# Fitting an antibody to ribosomal protein bL21

How does an antibody grip a surface crowded with charges? This site on bL21, a protein of the bacterial large ribosomal subunit, is rich in arginine and lysine, with acidic and hydrophobic side chains scattered among them. Covering a charged group strips away its water, so a binder has to offer something in return.

Target sequence: MYAVVETGGKQYRVQEGDSLVVERLDAPADGEVALERVLLVADGETCKVGTPVVDGARVVARVEKHLRGPKVTVFTYKAKKNQHRKLGHRQELTRLRIEKIEG

Starting antibody Fv: VH: QVQLQQSGPRLVRPSQTLSLTCAISGDSVTNRLSAWSWIRQSPSRGLEWLGRTYFSARRIDDYAVSVKSRITVNPDTSRNQFTLQLNSVTPEDTALYYCARGYSEDPRDPRPIDYWGQGTLVTVSS VL: QSALTQPASVSGSPGQSITISCTGTSSDVGLLFYLSWYQQHPDKAPKVLLYEVDKRASGVSSRFSGSKSGNTASLTISGLQAEDQADYHCSSDLLGIIIVFGGGTKLTVL

Folding the sequences together gives this model.
Amino acid sequence: MYAVVETGGKQYRVQEGDSLVVERLDAPADGEVALERVLLVADGETCKVGTPVVDGARVVARVEKHLRGPKVTVFTYKAKKNQHRKLGHRQELTRLRIEKIEG
Amino acid sequence: QVQLQQSGPRLVRPSQTLSLTCAISGDSVTNRLSAWSWIRQSPSRGLEWLGRTYFSARRIDDYAVSVKSRITVNPDTSRNQFTLQLNSVTPEDTALYYCARGYSEDPRDPRPIDYWGQGTLVTVSS
Amino acid sequence: QSALTQPASVSGSPGQSITISCTGTSSDVGLLFYLSWYQQHPDKAPKVLLYEVDKRASGVSSRFSGSKSGNTASLTISGLQAEDQADYHCSSDLLGIIIVFGGGTKLTVL
């Protein structure tokens, strides 16, 4: 059984027990979240396809930790008036444990 | 200074469970800035990370896909150590086994491995 | 599955600079985000040289430097010395989920 979920503008294929890293979610570590934009649920030979989402489907996950991605270079909008400046920036991410696929 | 001291058998029969222990000094197995890995090395496959255990808000365990069905890495807080259990071994599990610490000053950052145990050569043979 | 590819061997003379490459597959582009390099002398455990592509571990000589371009990371050793003769491994922590190692590179100092 697997689902395809959408969060942070990206799509992920998940099964129960998977670890998944997504854009930072607003939940505490060890907190529960629900990913409600479920685009597809496949269970053996049965497949529910969303238009765009599968009604009543959701993926329940637990926040294992928040983490930072690799450092990238960004230019601040306010720092662009004839000045060249680089700022270190790390993408904020959340690691989830997929606990249950509902629907 | 962190030190990792390995112990365990050097010969294991096929189909049995390989069990190794890594004793930690200079750090705590529950340190939230540290992660505790088992890595093995063989001439044919080089270095191969097997899995790790560490603590965030709760215990987190990560295992390599190749061994995920057979492996357990357990912390032992009372003895300040961690163990490898690898079930149903075959001669292809013959390797030099290392325990290792990954560490970072920020728990959100990756934890590069900075300390390794001395290595235990394990032979799986009938 | 995912692999980091390294040349099996490289060689150089004392005083030269050499570069060891570590290339990920296109399906594993994120493999290079948290890339580390380890040095391993015969009969010894590996020792970390670099992490996060180009950051030197404590006590590591500035002769060791790292870089990344596209899907390839590089370890450069300048001013090659006899004690640099060792195996070198690249490794990546794939977003805190799994760790992968390259096949290793044997450096011979002629």

Nothing here is measured in a lab: structures and outcomes alike are computed predictions. Antibody residues are labelled heavy or light and numbered sequentially along each chain, and all other residues belong to the target.

At the start, heavy CDR-H2 lies against D30, E64 and R95, while heavy CDR-H3 meets L67, R68 and R90. The light chain covers V21 and the loop at G69 and P70. Each design modifies the running best, and its substitutions are kept only if it does better.

Design 1. Swapped into the starting antibody, light E52->S is predicted to impair binding. This CDR-L2 glutamate forms a salt bridge with R90, which a short, neutral serine cannot reproduce. Losing the negative charge near a basic patch may be the cause, but the new complex is too uncertain to confirm it.

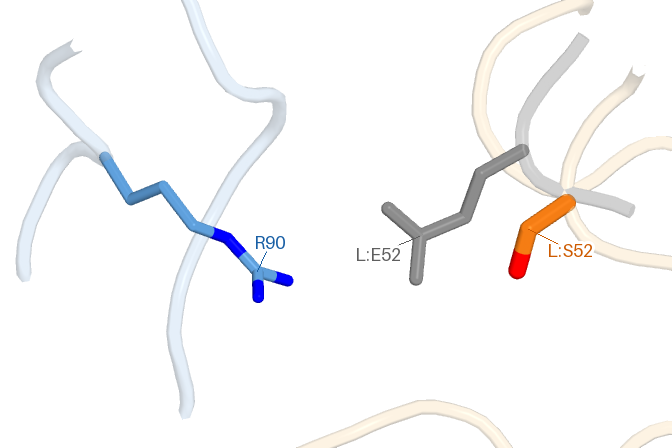
Light E52->S beside target R90, with the old side chain in gray, the new one in orange and the target in blue. In every panel, a dashed line is a polar contact in that particular model; the description keeps to bonds found in a majority of the models.

Design 2. In CDR-H3, heavy R108->H and D109->W greatly weaken predicted binding. Heavy R108 rests against L67 and R68 and shares a backbone hydrogen bond with R68, while heavy D109 forms salt bridges with R68 and R90. The variant cannot be placed reliably. Trading a small acid for a bulky indole between arginines looks costly, though either substitution could contribute.

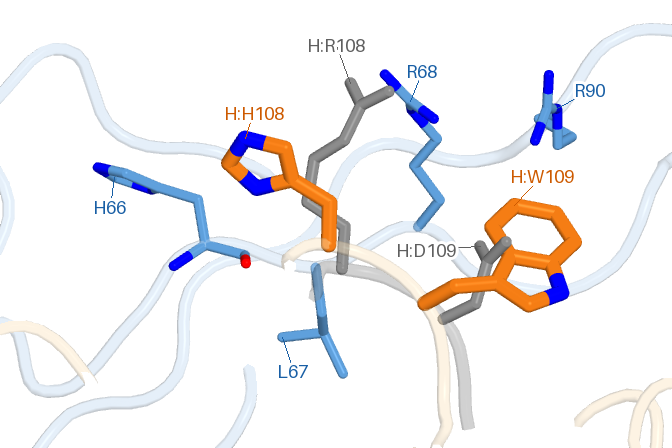
Heavy R108->H and D109->W with target H66, L67, R68 and R90.

Design 3. Introduced together, heavy Y54->W and R111->F produce a gain in predicted binding. In CDR-H2, a tyrosine that hydrogen bonds to R95 gives way to a tryptophan lying against K65. In CDR-H3, an arginine close to that same lysine becomes a phenylalanine that only grazes it. Better packing and relief of charge repulsion are both plausible reasons, and both substitutions enter the running best.

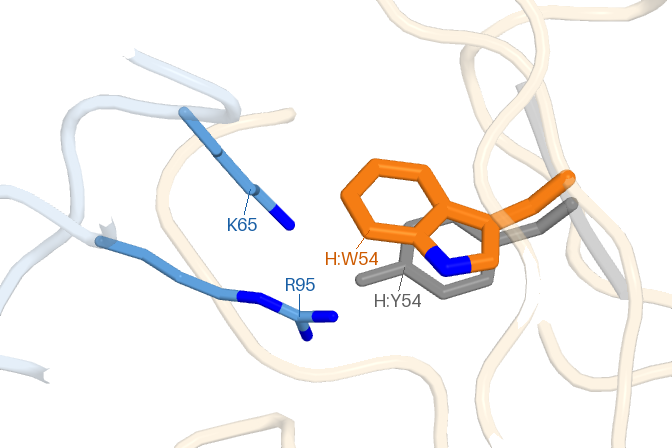
Heavy Y54->W with target K65 and R95.

Design 4. Given heavy R108->T and light F33->G, binding is expected to stay about the same. Threonine preserves the packing against L67 and R68 and the backbone bond to R68, so these do not require arginine. In CDR-L1, glycine gives up the ring's contacts with K71 and R90 and merely brushes P70. The salt bridges from heavy D109 to R68 and light E52 to R90 also disappear, perhaps offset by reduced crowding of positive charges.

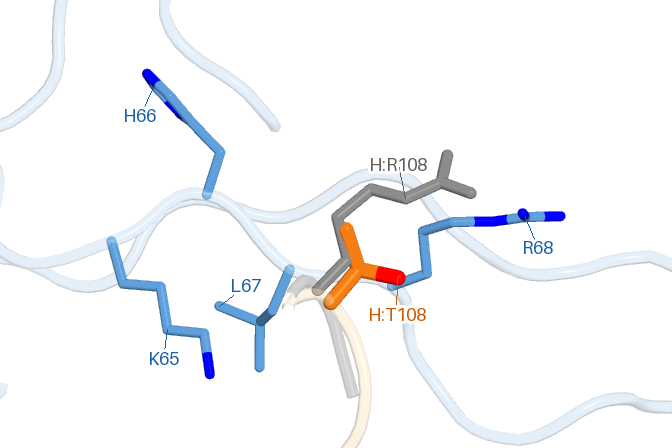
Heavy R108->T with target K65, H66, L67 and R68.

Design 5. In the predictions, heavy A57->G with light I97->D appears to compromise binding. The CDR-H2 alanine sits against A29 and D30, and the CDR-L3 isoleucine against V21. No dependable structure emerges, but glycine removes a methyl group and aspartate brings a charge to a hydrophobic contact. Either could explain the loss.

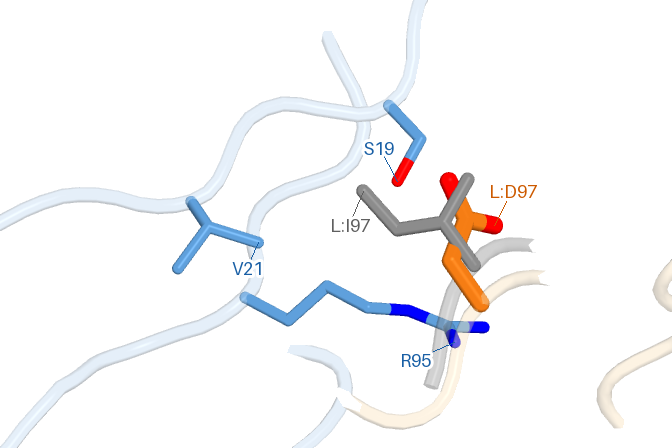
Light I97->D with target S19, V21 and R95.

Design 6. Swapped into the running best, heavy S56->K and R108->Y severely impair modelled binding. The original residues both hydrogen bond to target backbone, the CDR-H2 serine at E64 and the arginine at R68. Where their replacements sit is unclear. Lysine may be repelled by nearby K65, or the tyrosine ring may fit poorly, and this pair cannot separate the possibilities.

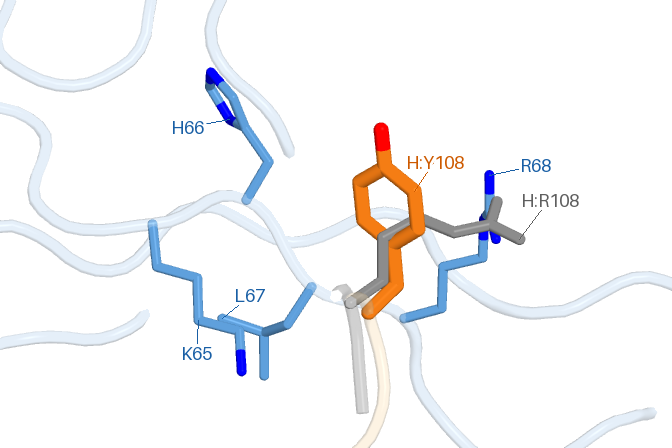
Heavy R108->Y with target K65, H66, L67 and R68.

Design 7. In CDR-H2, heavy I60->F alone sharply weakens predicted binding. Isoleucine nestles against E64, whereas the phenylalanine variant finds no convincing fit. Since both side chains are hydrophobic, size or shape is the likelier problem.

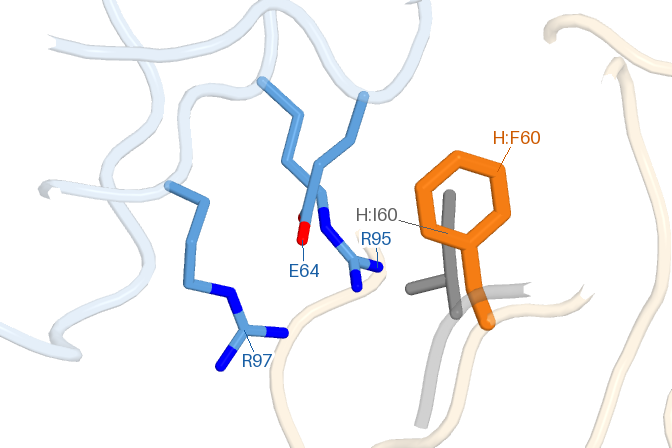
Heavy I60->F with target E64, R95 and R97.

Design 8. Introduced into the running best, heavy I60->Y produces a large loss in computed binding. Tyrosine brings a hydroxyl that could in principle hydrogen bond to E64, yet the complex is again uncertain. Together with the phenylalanine result, this suggests that the space isoleucine fills does not accommodate an aromatic ring.

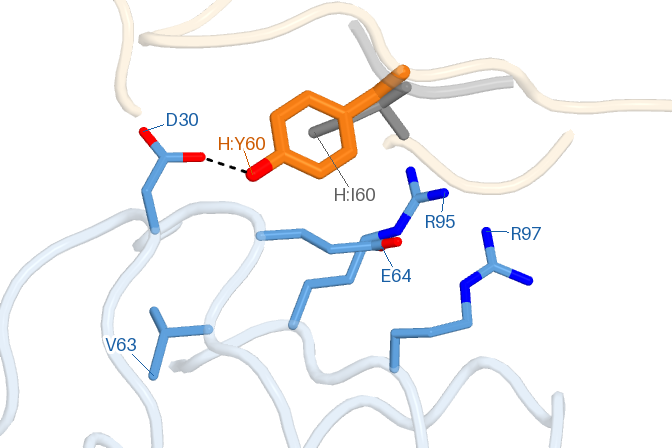
Heavy I60->Y with target D30, V63, E64, R95 and R97.

Design 9. Given heavy S56->D and R58->G, expected binding is essentially unaltered. Aspartate exchanges serine's bond to the E64 backbone for packing and a salt bridge with K65. Further along CDR-H2, glycine loses arginine's salt bridge to D30 but also removes a positive charge near R62, and heavy A57 slips off D30. The gains and losses seem to cancel.

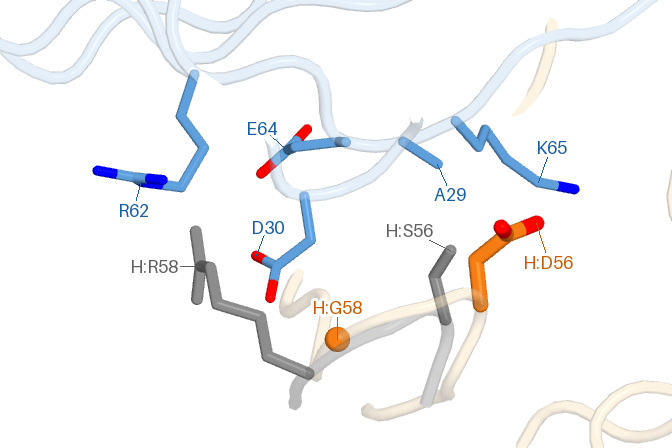
Heavy S56->D and R58->G with target A29, D30, R62, E64 and K65.

Design 10. As modelled, heavy W54->Y with light F33->Y appears to be neutral. The restored heavy tyrosine hydrogen bonds to K65, where tryptophan offers packing. The light tyrosine keeps P70 and trades K71 and R90 for V72. Elsewhere, heavy I60 gains contact with K65, while heavy S56 and heavy R108 lose their bonds to target backbone. Tryptophan thus seems dispensable, at least in this combination, but it stays in the running best.

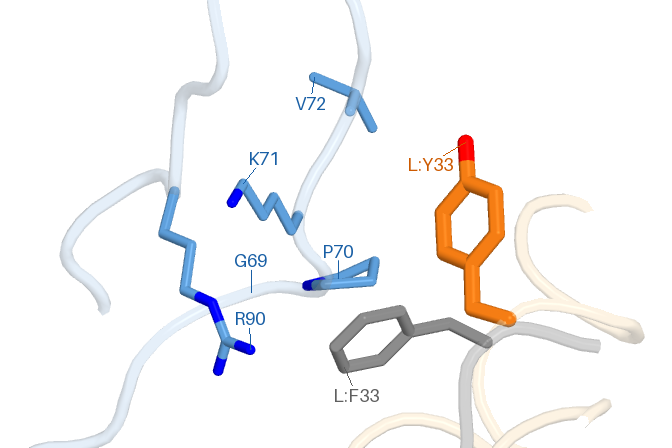
Light F33->Y with target G69, P70, K71, V72 and R90.

Design 11. Swapped into the running best, light F33->E and I97->L do not appreciably alter predicted binding. Glutamate still lies against P70, and a hydrogen bond to the K71 backbone replaces the ring's packing with K71 and R90. Leucine keeps the V21 contact and also reaches R95. Both may be adequate substitutes, or their effects may offset each other.

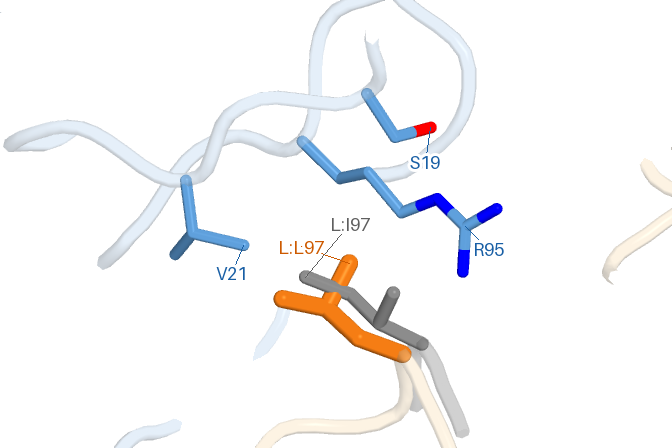
Light I97->L with target S19, V21 and R95.

Design 12. Across the two chains, heavy R108->E and light F33->Q leave computed binding much as it is. The charge reversal creates salt bridges with R24 and R68 and preserves the backbone bond to R68. Glutamine, however, retains only P70 of the ring's partners, and light E52 loses its pairing with R90. Attractive new salt bridges evidently do not guarantee a better design overall.

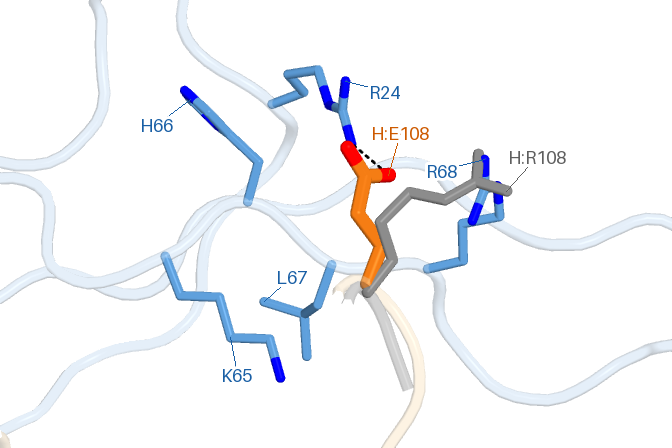
Heavy R108->E with target R24, K65, H66, L67 and R68.

Design 13. Introduced into CDR-L3, light L94->K and I97->L produce a gain in modelled binding, and both are kept. The new leucine extends the V21 contact to S19, while light position 94 makes no lasting contact before or after. Light E52 and light K55 both disengage from R90, removing an attraction and a repulsion. The same leucine brings no net gain in design 11, so the lysine may matter, though the contacts do not show how.

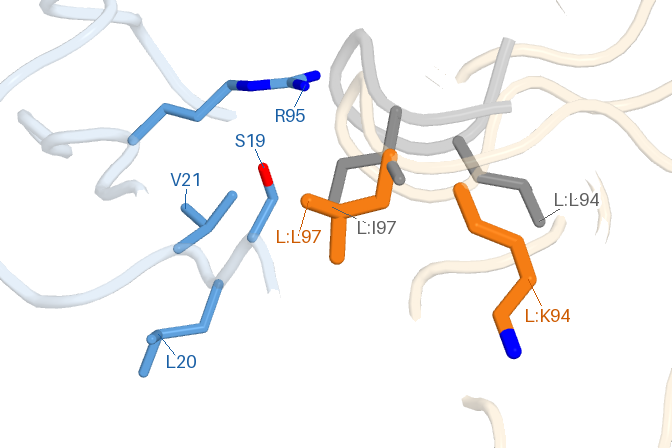
Light I97->L and L94->K with target S19, L20, V21 and R95.

Design 14. Given heavy P110->I, binding is expected to improve, and the substitution joins the running best. This CDR-H3 proline has no consistent target contact, and isoleucine only skims L67. Its neighbour heavy D109, however, gains a backbone hydrogen bond with K65. Proline restricts the main chain, so replacing it may let the loop settle more favorably.

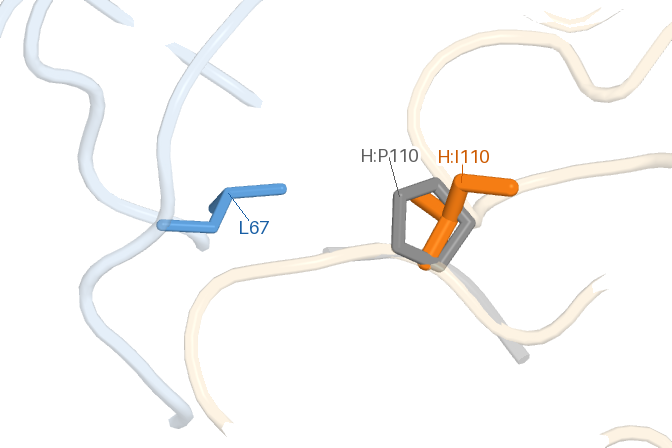
Heavy P110->I with target L67.

Design 15. According to the predictions, heavy S56->K with I60->R appears to compromise binding badly. Serine and isoleucine both engage E64, and without them the antibody has no trustworthy placement. Positive charges might seem suited to a glutamate, but K65, R95 and R97 are also nearby. Repulsion or crowding could outweigh the attraction.

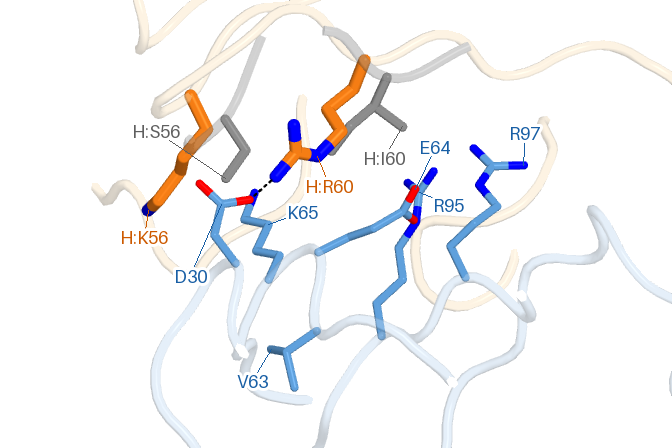
Heavy I60->R and S56->K with target D30, V63, E64, K65, R95 and R97.

Design 16. Swapped into the running best, light K55->E and L95->Y boost predicted binding, and both are kept. In CDR-L3, leucine touches only V21, whereas tyrosine spreads across V21, L67, G69, P70 and L93 and has a backbone hydrogen bond with R95. Light position 55, in CDR-L2, makes no stable contact in either form, but nearby light E52 regains R90 and bonds to the K71 backbone. In exchange, heavy W54 loses R95, heavy D109 loses R90 and light F33 loses P70. The tyrosine's broad packing is the most visible explanation, although the charge reversal could also help.

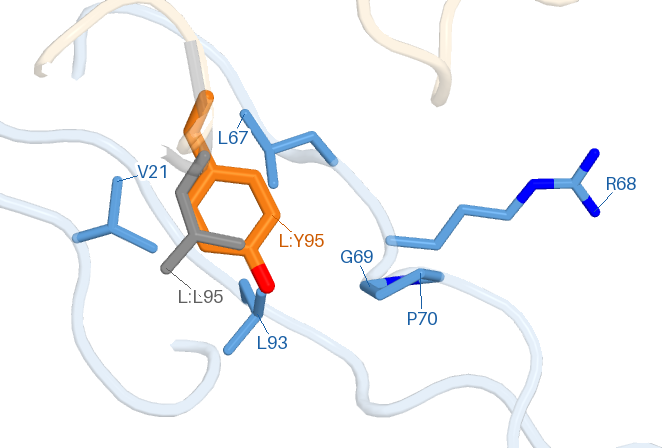
Light L95->Y with target V21, L67, R68, G69, P70 and L93.

Design 16 is the best overall, with a confidently modelled interface and far better predicted binding than the start. It carries heavy Y54->W, P110->I and R111->F, along with light K55->E, L94->K, L95->Y and I97->L.

Final antibody Fv: VH: QVQLQQSGPRLVRPSQTLSLTCAISGDSVTNRLSAWSWIRQSPSRGLEWLGRTWFSARRIDDYAVSVKSRITVNPDTSRNQFTLQLNSVTPEDTALYYCARGYSEDPRDIFPIDYWGQGTLVTVSS VL: QSALTQPASVSGSPGQSITISCTGTSSDVGLLFYLSWYQQHPDKAPKVLLYEVDERASGVSSRFSGSKSGNTASLTISGLQAEDQADYHCSSDKYGLIIVFGGGTKLTVL

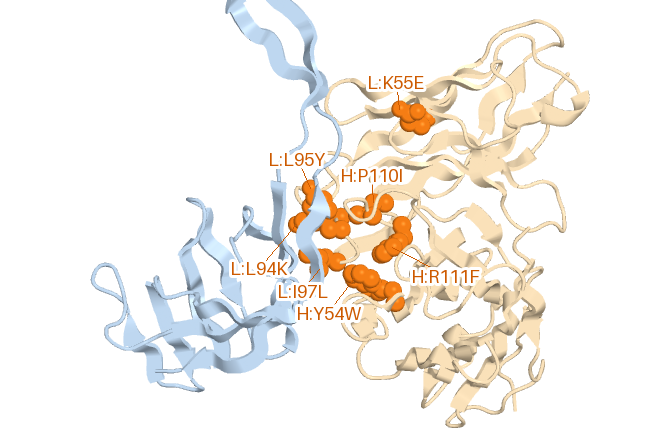
The whole final complex, with the target in pale blue, the antibody in pale orange and the side chains that differ from the start as orange spheres.

So what does this target want? The predictions favor acids facing its arginines: heavy D62 at R95, heavy D106 and heavy D109 at R68, and light E52 at R90. Its uncharged surface suits aromatic and aliphatic cover, with light Y34 over G69 and P70, light Y95 reaching from V21 to P70, and light L97 along S19 to V21.

In CDR-H2, the favored designs have an aromatic at heavy 54, a small polar residue at heavy 56 and isoleucine at heavy 60. In CDR-H3, they have isoleucine in place of proline at heavy 110 and an uncharged phenylalanine at heavy 111. Heavy 108 bonds to the R68 backbone as arginine, threonine or glutamate.

The clearest things to avoid are an aromatic ring at heavy 60 and serine in place of light E52. With less certainty, because these substitutions come in pairs, the predictions also disfavor positive charges at heavy 56 and 60, rings at heavy 108 and 109, glycine at heavy 57, and an acid at light 97 facing V21.